# A helical minibinder for a Bacteroidota bacilliredoxin

The target surface covered by this binder combined a largely hydrophobic stretch of helices and loop with a cysteine-bearing loop and a nearby pair of basic side chains. It belongs to a BrxA/BrxB family bacilliredoxin from Bacteroidota. All structures and binding effects here were predicted by models, and experiments might show something different.

Target sequence: MRKIDKTLIFAAVYITIENKLTTNHFLNMYPEELVAIIEAELTDSGFIPFKNAKQVTEHFANHTGTTLLVVNSMCGCAGPDARMGVVEALATNPYTPDHLVTIFPGIDEEAMEQVQNYIKPYPLSSPSIALIKDGAVVYFMERHQIKGRPSEEIAEEIADALIEHC

Starting binder, 88 residues: HASLGEIKRLLERAKRARDRAKDELVEDAFSDAVMTFEDMVKNGGKAANPMGLLIAAAAISMLLKKGDKASPEDKELADELLRVLEGQ

Here is the predicted structure of the unmutated complex.
Amino acid sequence: MRKIDKTLIFAAVYITIENKLTTNHFLNMYPEELVAIIEAELTDSGFIPFKNAKQVTEHFANHTGTTLLVVNSMCGCAGPDARMGVVEALATNPYTPDHLVTIFPGIDEEAMEQVQNYIKPYPLSSPSIALIKDGAVVYFMERHQIKGRPSEEIAEEIADALIEHC
Amino acid sequence: HASLGEIKRLLERAKRARDRAKDELVEDAFSDAVMTFEDMVKNGGKAANPMGLLIAAAAISMLLKKGDKASPEDKELADELLRVLEGQ
């Protein structure tokens, strides 16, 4: 786990967005800098972001074994606990998935649409966490199972799934 | 410069909008606004969590720009919330 001073990161993000806000940058869908920082919480832990439908299709066509998929979220209500829970589970658990991948709904729309084909019968909810083994979902945590839960509880459930299937 | 009273009134309106939302993106935007406005109320009208402020501003901006599922009433509230967030 990379140790980054969260106060310094928050200050840098705040200054960057404040500067853009003085020029009506609030009209953008998501501030690019904020999205990059949120996505980096997962990519710094080894997650590969799916950016288009082809990457999704090629991943599942070319790889067997276990894939941990994190559907990211900018929402402060559930996003931080989902990401922290996943990172904690991976950091403290010796049984790891073969592949770590993530998508960001609202940003990676082509990838998001294609991923739906690989997580049936579960809905694509934001955030959500899927463990896929040999093309079949073996564990899924939906948005409503994440919202309102401390990251430590989320981490324990994910670790249990990793122990069982990896 | 929004008064603490205005912030409290907007907070209660945002809670109602969150609770009645049928669309996940609309619910999330108002949930983020509620979290940040609660922070402001606790701190005398000033946000003390800069990440929460940025998330709320971005989510409300997205609702205004691409929120086809948001009612005109929700968009009017979102406009008021955004002005307060921008003033922080």
């Amino acid at each position: 786990m990379r140790k980054i001073d969260k106060t310094l990161i928050f200050a840098a993000v705040y200054i960057t967005i404040e500067n853009k806000l003085t020029t009506n940058h609030f009209l953008n869908m998501y501030p690019e800098e904020l999205v990059a920082i949120i996505e980096a919480e997962l990519t710094d832990s080894g997650f590969i972001p799916f950016k288009n439908a082809k990457q999704v299709t090629e991943h599942f066509a070319n790889h067997t074994g276990t894939t941990l998929l994190v559907v990211n979220s900018m929402c402060g209500c559930a996003g931080p606990d989902a990401r922290m829970g996943v990172v904690e589970a991976l950091a403290t658990n010796p049984y790891t998935p073969d592949h770590l991948v993530t998508i960001f709904p609202g940003i990676d729309e082509e990838a998001m649409e294609q991923v739906q084909n690989y997580i049936k019968p579960y809905p694509l909810s934001s955030p959500s966490i899927a463990l896929i083994k040999d093309g079949a979902v073996v564990y899924f945590m939906e948005r409503h199972q994440i919202k309102g839960r401390p990251s430590e509880e989320i981490a324990e459930e994910i670790a249990d799934a990793l122990i069982e299937h990896c | 410069h929004a008064s603490l009273g205005e912030i409290k009134r907007l907070l209660e309106r945002a809670k109602r909008a969150r609770d009645r939302a049928k669309d996940e993106l609309v619910e999330d935007a108002f949930s983020d606004a509620v979290m940040t406005f609660e922070d402001m109320v606790k701190n005398g009208g000033k946000a003390a969590n800069p990440m929460g402020l940025l998330i709320a501003a971005a989510a409300i901006s997205m609702l205004l720009k691409k929120g086809d599922k948001a009612s005109p009433e929700d968009k009017e509230l979102a406009d008021e919330l955004l002005r307060v967030l921008e003033g922080q």

Binder helix 2 lay along the target's C75–C77 loop, with E24, E27 and D28 reaching toward target R143 and, for E27, K147. Binder helix 3 rested on target F10, Y14, I17, F26 and L34. A script chose the replacements, and each mutant was compared with the parent sequence, meaning the highest-ranked design at that point. Only replacements that improved on it were kept.

## Helix 3 and the hydrophobic face

The first mutant combined L53H and I55L, and it ranked lower than the parent sequence. In helix 3, L53 had made no lasting contact with the target, while I55 had leaned on target L34. The mutant could not be placed reliably, and the loss could not be assigned to either replacement.

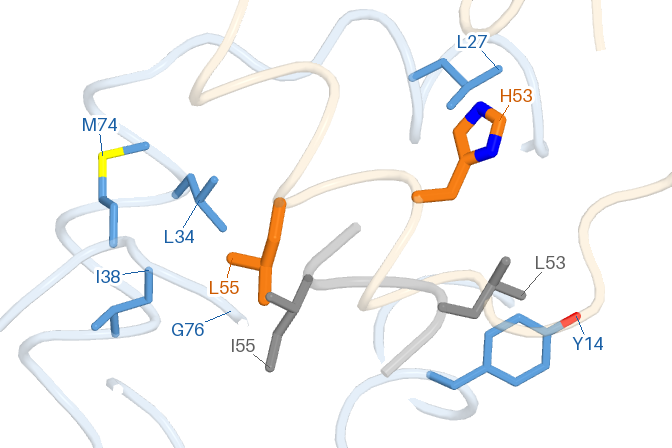
L53H and I55L near target L34, I38 and M74, with old side chains gray, new ones orange and target residues blue. Here and below, any dashes link polar atoms that lie close in one sampled model; the description keeps to bonds found in a majority of the models.

A57I underperformed in silico. The small alanine had rested against target F26, and with isoleucine the binding mode became uncertain. A branched side chain may have been hard to accommodate in this particular sequence.

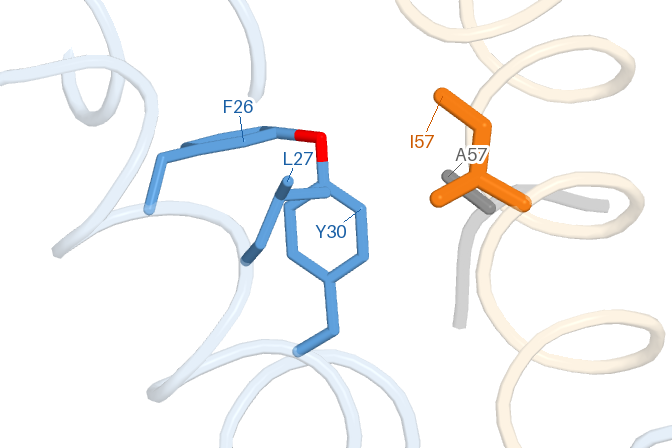
A57I beside target F26, L27 and Y30.

## Helices 2 and 3 across the site

D32N together with M51L left the ranking essentially unchanged. Binder D32 had touched target C75 and hydrogen-bonded to the G76 backbone, whereas asparagine bonded to the backbones of both M74 and G76. At position 51, leucine kept methionine's contact with target F10 but not L34, and binder E24 lost its salt bridge to R143. Gains and losses may have cancelled.

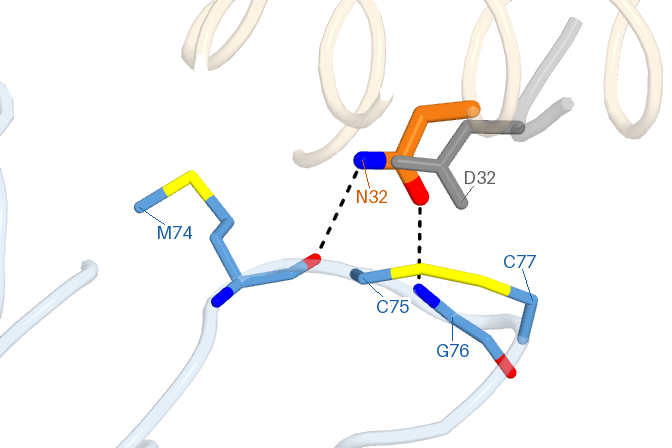
D32N at the target loop of M74, C75, G76 and C77.

The pair E27K and L54Y was expected to hurt binding. Binder E27 had formed salt bridges with target R143 and K147, and L54 had nestled against I17 and L34. No dependable complex emerged for the mutant. Charge repulsion from lysine or crowding by tyrosine could each explain that.

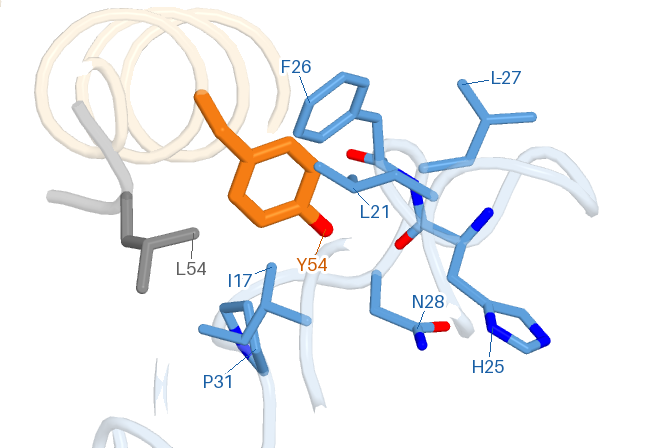
L54Y laid onto the earlier pose, near target I17, L21, F26 and L27.

## Helix 4

L82M ranked level with the parent sequence. Neither leucine nor methionine held a contact with the target from this position. The binder settled somewhat differently, with no evident benefit.

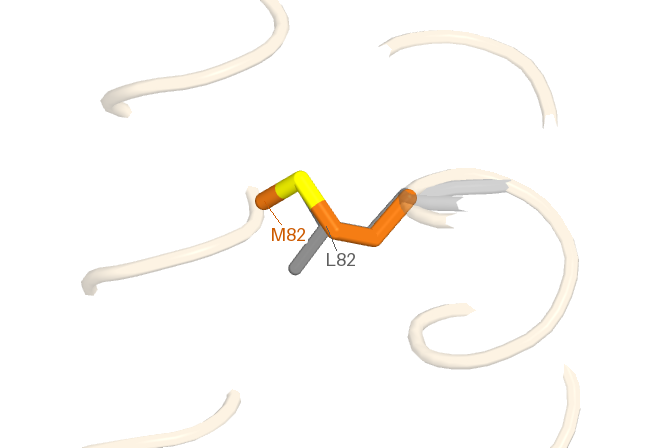
L82M with the old binder laid onto the new pose, and no target residue close enough to draw.

## Helix 3 and the loop before it

A57S made no appreciable difference in silico. Serine gave up alanine's contact with target F26 and only grazed L27, while binder E24 lost its salt bridge to R143. Neither lost interaction seemed essential.

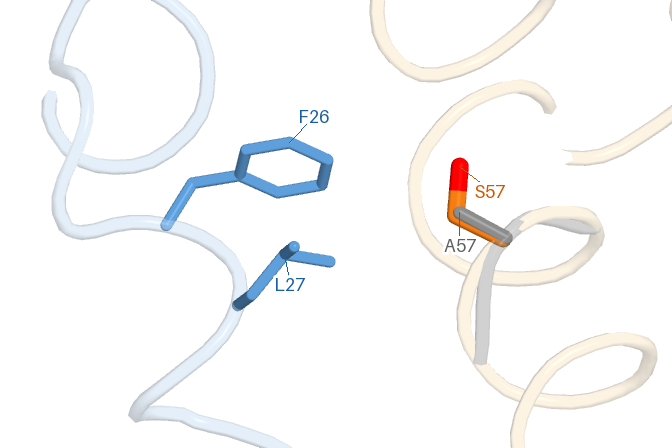
A57S near target F26 and L27, with the old binder laid onto the new pose.

The mutant carrying N49D and A57I ranked higher, and both replacements entered the parent sequence. Binder I57 now lay against target Y30 instead of F26, a reasonable pairing of an aliphatic side chain with an aromatic ring. Loop position 49 had no persistent target contact as either residue.

Since A57I alone had ranked lower, D49 made the difference in this background, although the contacts did not show how. Aspartate just ahead of a helix can stabilize its first turn, which may have applied here. N49D was never tested alone.

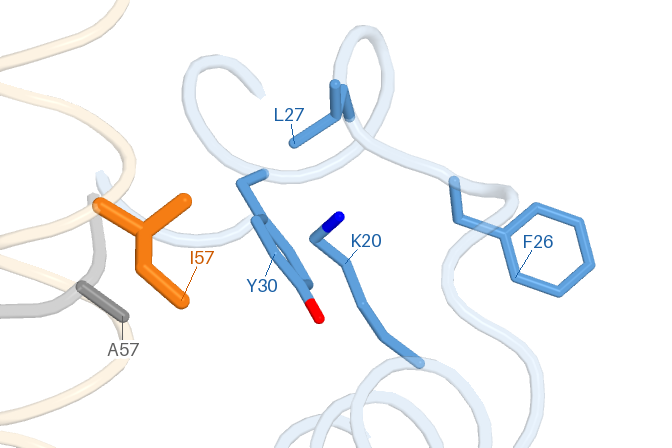
A57I among target K20, F26, L27 and Y30.

M51Y underperformed the new parent sequence in silico. Binder M51 had sat against target F10, but tyrosine merely brushed I9, I38 and R83. The rigid ring probably fitted less well than a flexible aliphatic chain, consistent with leucine having been tolerated in the earlier double mutant.

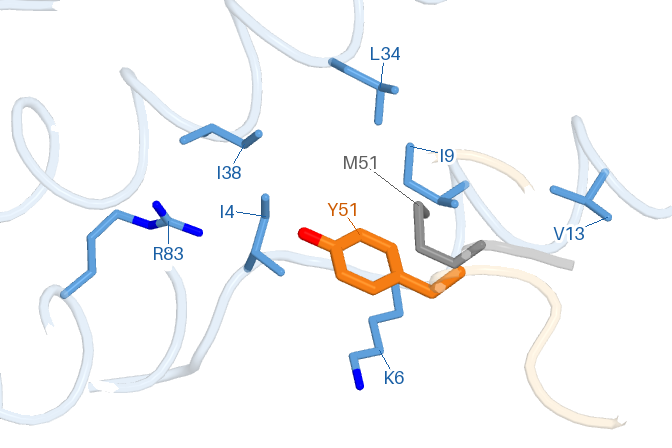
M51Y near target I9, L34, I38 and R83.

P50A was also expected to hurt. Proline, at the start of helix 3, had only skimmed target I17, and alanine made no sustained contact. Binder M62 gained target M74, but L54 and I55 both left L34. Proline's rigidity may therefore have helped position the helix.

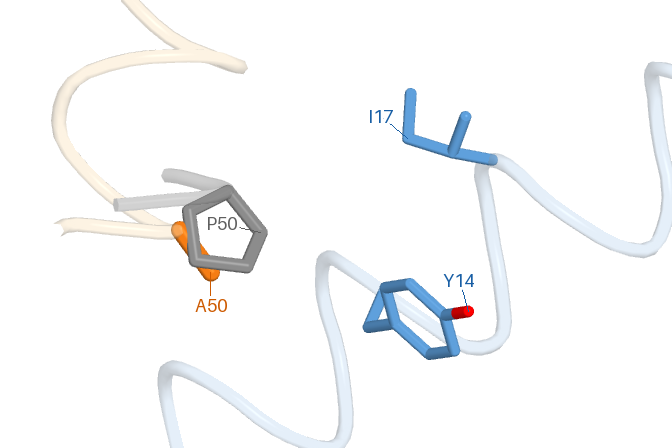
P50A beside target Y14 and I17.

With L54M, the ranking held steady. Methionine retained leucine's contacts with target V13, I17 and Y30 but lost L34. Elsewhere, binder E24 met target S125 and hydrogen-bonded to the S126 backbone, and binder K66 formed a salt bridge with E109. A similarly sized hydrophobic chain appeared to be an adequate substitute, and the added polar contacts brought no net gain.

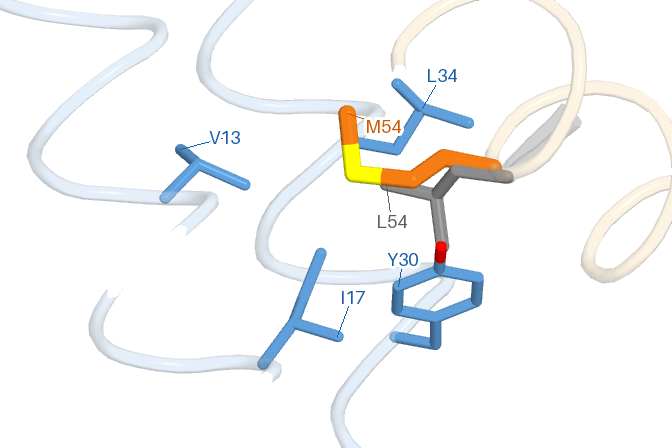
L54M against target V13, I17, Y30 and L34.

I55L, this time alone, ranked far lower. Binder I55 had been in contact with target L34, and the leucine mutant had no trustworthy placement. The two residues are isomers, so the likely issue was shape, since isoleucine branches closer to the backbone. This also fitted the first mutant's result, without clearing L53H.

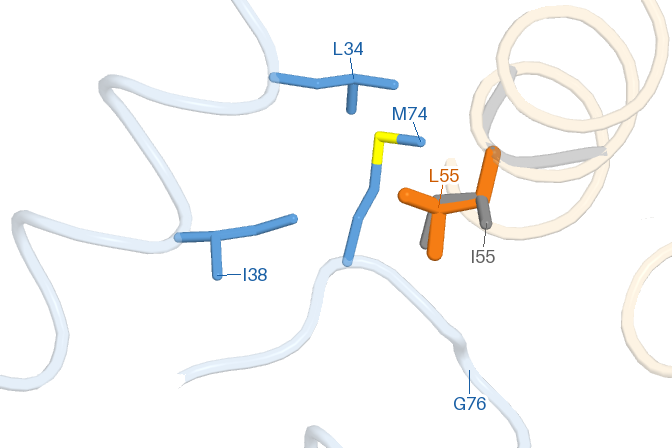
I55L laid onto the earlier pose, near target L34, I38, M74 and G76.

## Helix 2 at the cysteine loop

D32Y was expected to hurt binding severely. Aspartate had fitted against target C75 while hydrogen-bonding to the G76 backbone, and tyrosine left the complex poorly defined. A large ring probably could not reproduce that close approach to the main chain.

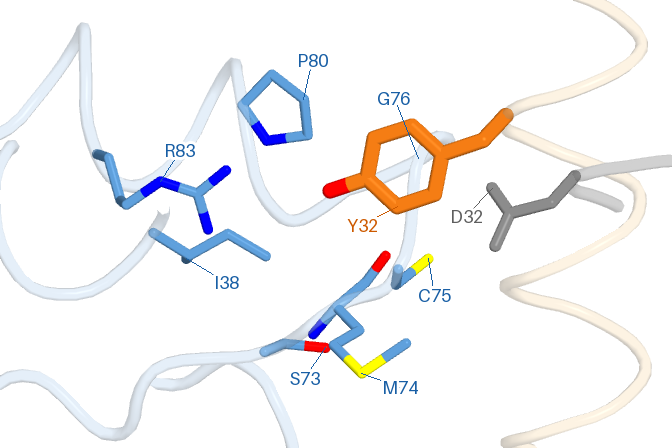
D32Y near target M74, C75, G76, P80 and R83.

D32N alone outperformed the parent sequence by a wide margin in silico and was carried forward. Asparagine kept the hydrogen bond to the target G76 backbone and added one to M74, though the C75 contact lapsed. An amide can both donate and accept hydrogen bonds and has no charge to bury, which plausibly suited this loop.

The binder also repositioned. Its E24 traded the R143 salt bridge for contact with target S125 and a hydrogen bond to the S126 backbone. Binder L54 gained target E18, and both L54 and I55 left L34. The earlier neutral result with D32N had included M51L and lacked D49 and I57, so either difference could have masked the benefit.

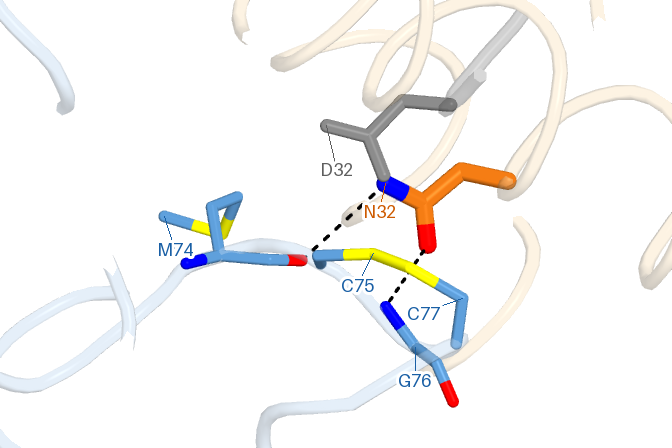
D32N beside target M74, C75, G76 and C77.

## Along helix 3

L54G ranked far below the updated parent sequence. Binder L54 had by now spanned target Y14, I17, E18 and L21, whereas glycine only came near L34. The binder moved, and its S31, I55 and I57 lost target C77, I38 and L21, respectively. Glycine probably removed a hydrophobic anchor and may also have weakened the helix.

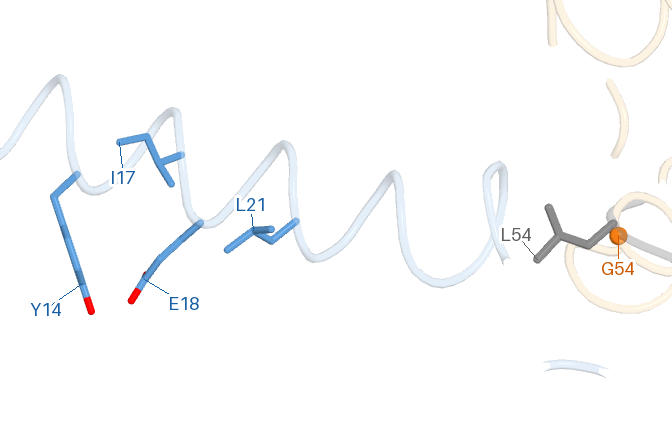
L54G facing target Y14, I17, E18 and L21.

K66Y underperformed badly in silico. Lysine had lain against target N28 and hydrogen-bonded to its backbone, while tyrosine bonded to target E32 and touched G106. In the altered arrangement, binder M51, L54 and I55 lost target I37, E18 and I38, respectively. The new contacts seem to have come at the cost of the fit farther along helix 3.

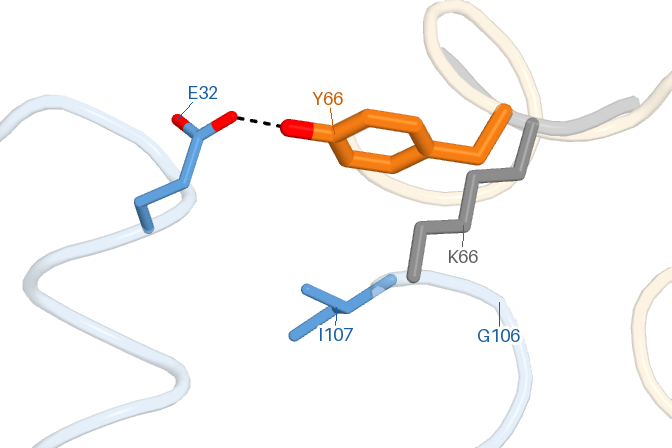
K66Y near target E32, G106 and I107, with the old binder laid onto the new pose.

## Around target C75

D28S was expected to hurt substantially. Serine in helix 2 preserved the contact with target C75 but could not keep aspartate's salt bridge to R143. Binder A58 also lost target L21 and Y30, and binder K66 lost target N28. The charge pair may have helped hold both helices in register.

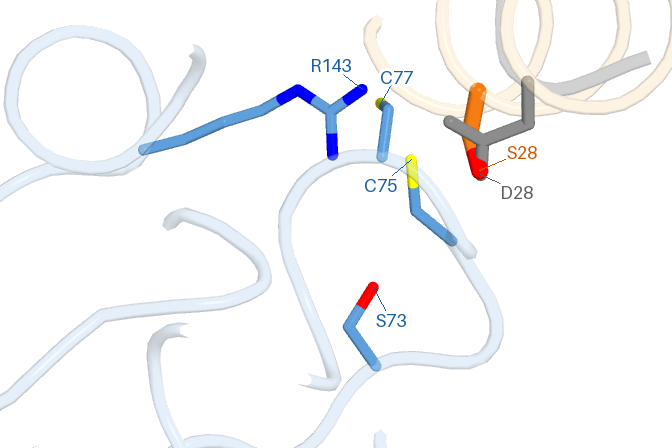
D28S among target S73, C75, C77 and R143.

A59L ranked higher and was kept. Alanine in helix 3 had made no regular target contact, but leucine reached target M74, plausibly adding hydrophobic burial. Binder N32 gained contact with target C75 while losing its hydrogen bond to M74, and binder K66 no longer lay against target N28. Those interactions were apparently dispensable here.

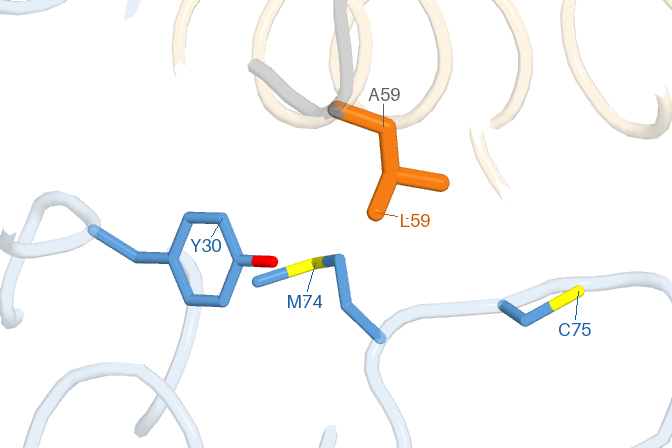
A59L near target Y30, M74 and C75.

## The complete interface

The best design carried D32N, N49D, A57I and A59L. It ranked far higher than the start, and its interface was predicted with confidence.

Final binder: HASLGEIKRLLERAKRARDRAKDELVEDAFSNAVMTFEDMVKNGGKAADPMGLLIAIALISMLLKKGDKASPEDKELADELLRVLEGQ

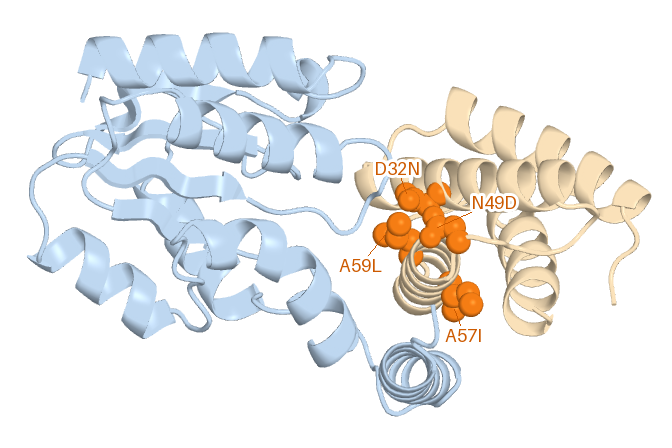
The final complex, with the target pale blue, the binder pale orange and side chains that differ from the start as orange spheres.

On helix 2, the predictions favored an acidic residue at binder position 28 for target R143, and a compact amide at 32 for the backbone around G76. Binder E27 paired with target R143 and K147, though it was never changed alone. S31 and M35 lined the cysteine loop, and E24 could do without its salt bridge.

On helix 3, they favored P50 at the start and aliphatic side chains along the face: methionine at 51 for target L34 and I37, leucine or methionine at 54 near I17, isoleucine at 55 for I38 and M74, and leucine at 59 for M74. Isoleucine at 57, against target L21, was favored only alongside D49. Binder A58 and M62 covered target Y30.

The predictions argued against tyrosine at binder positions 32, 51 and 66, serine at 28, alanine at 50, glycine at 54, and even the conservative-looking leucine at 55.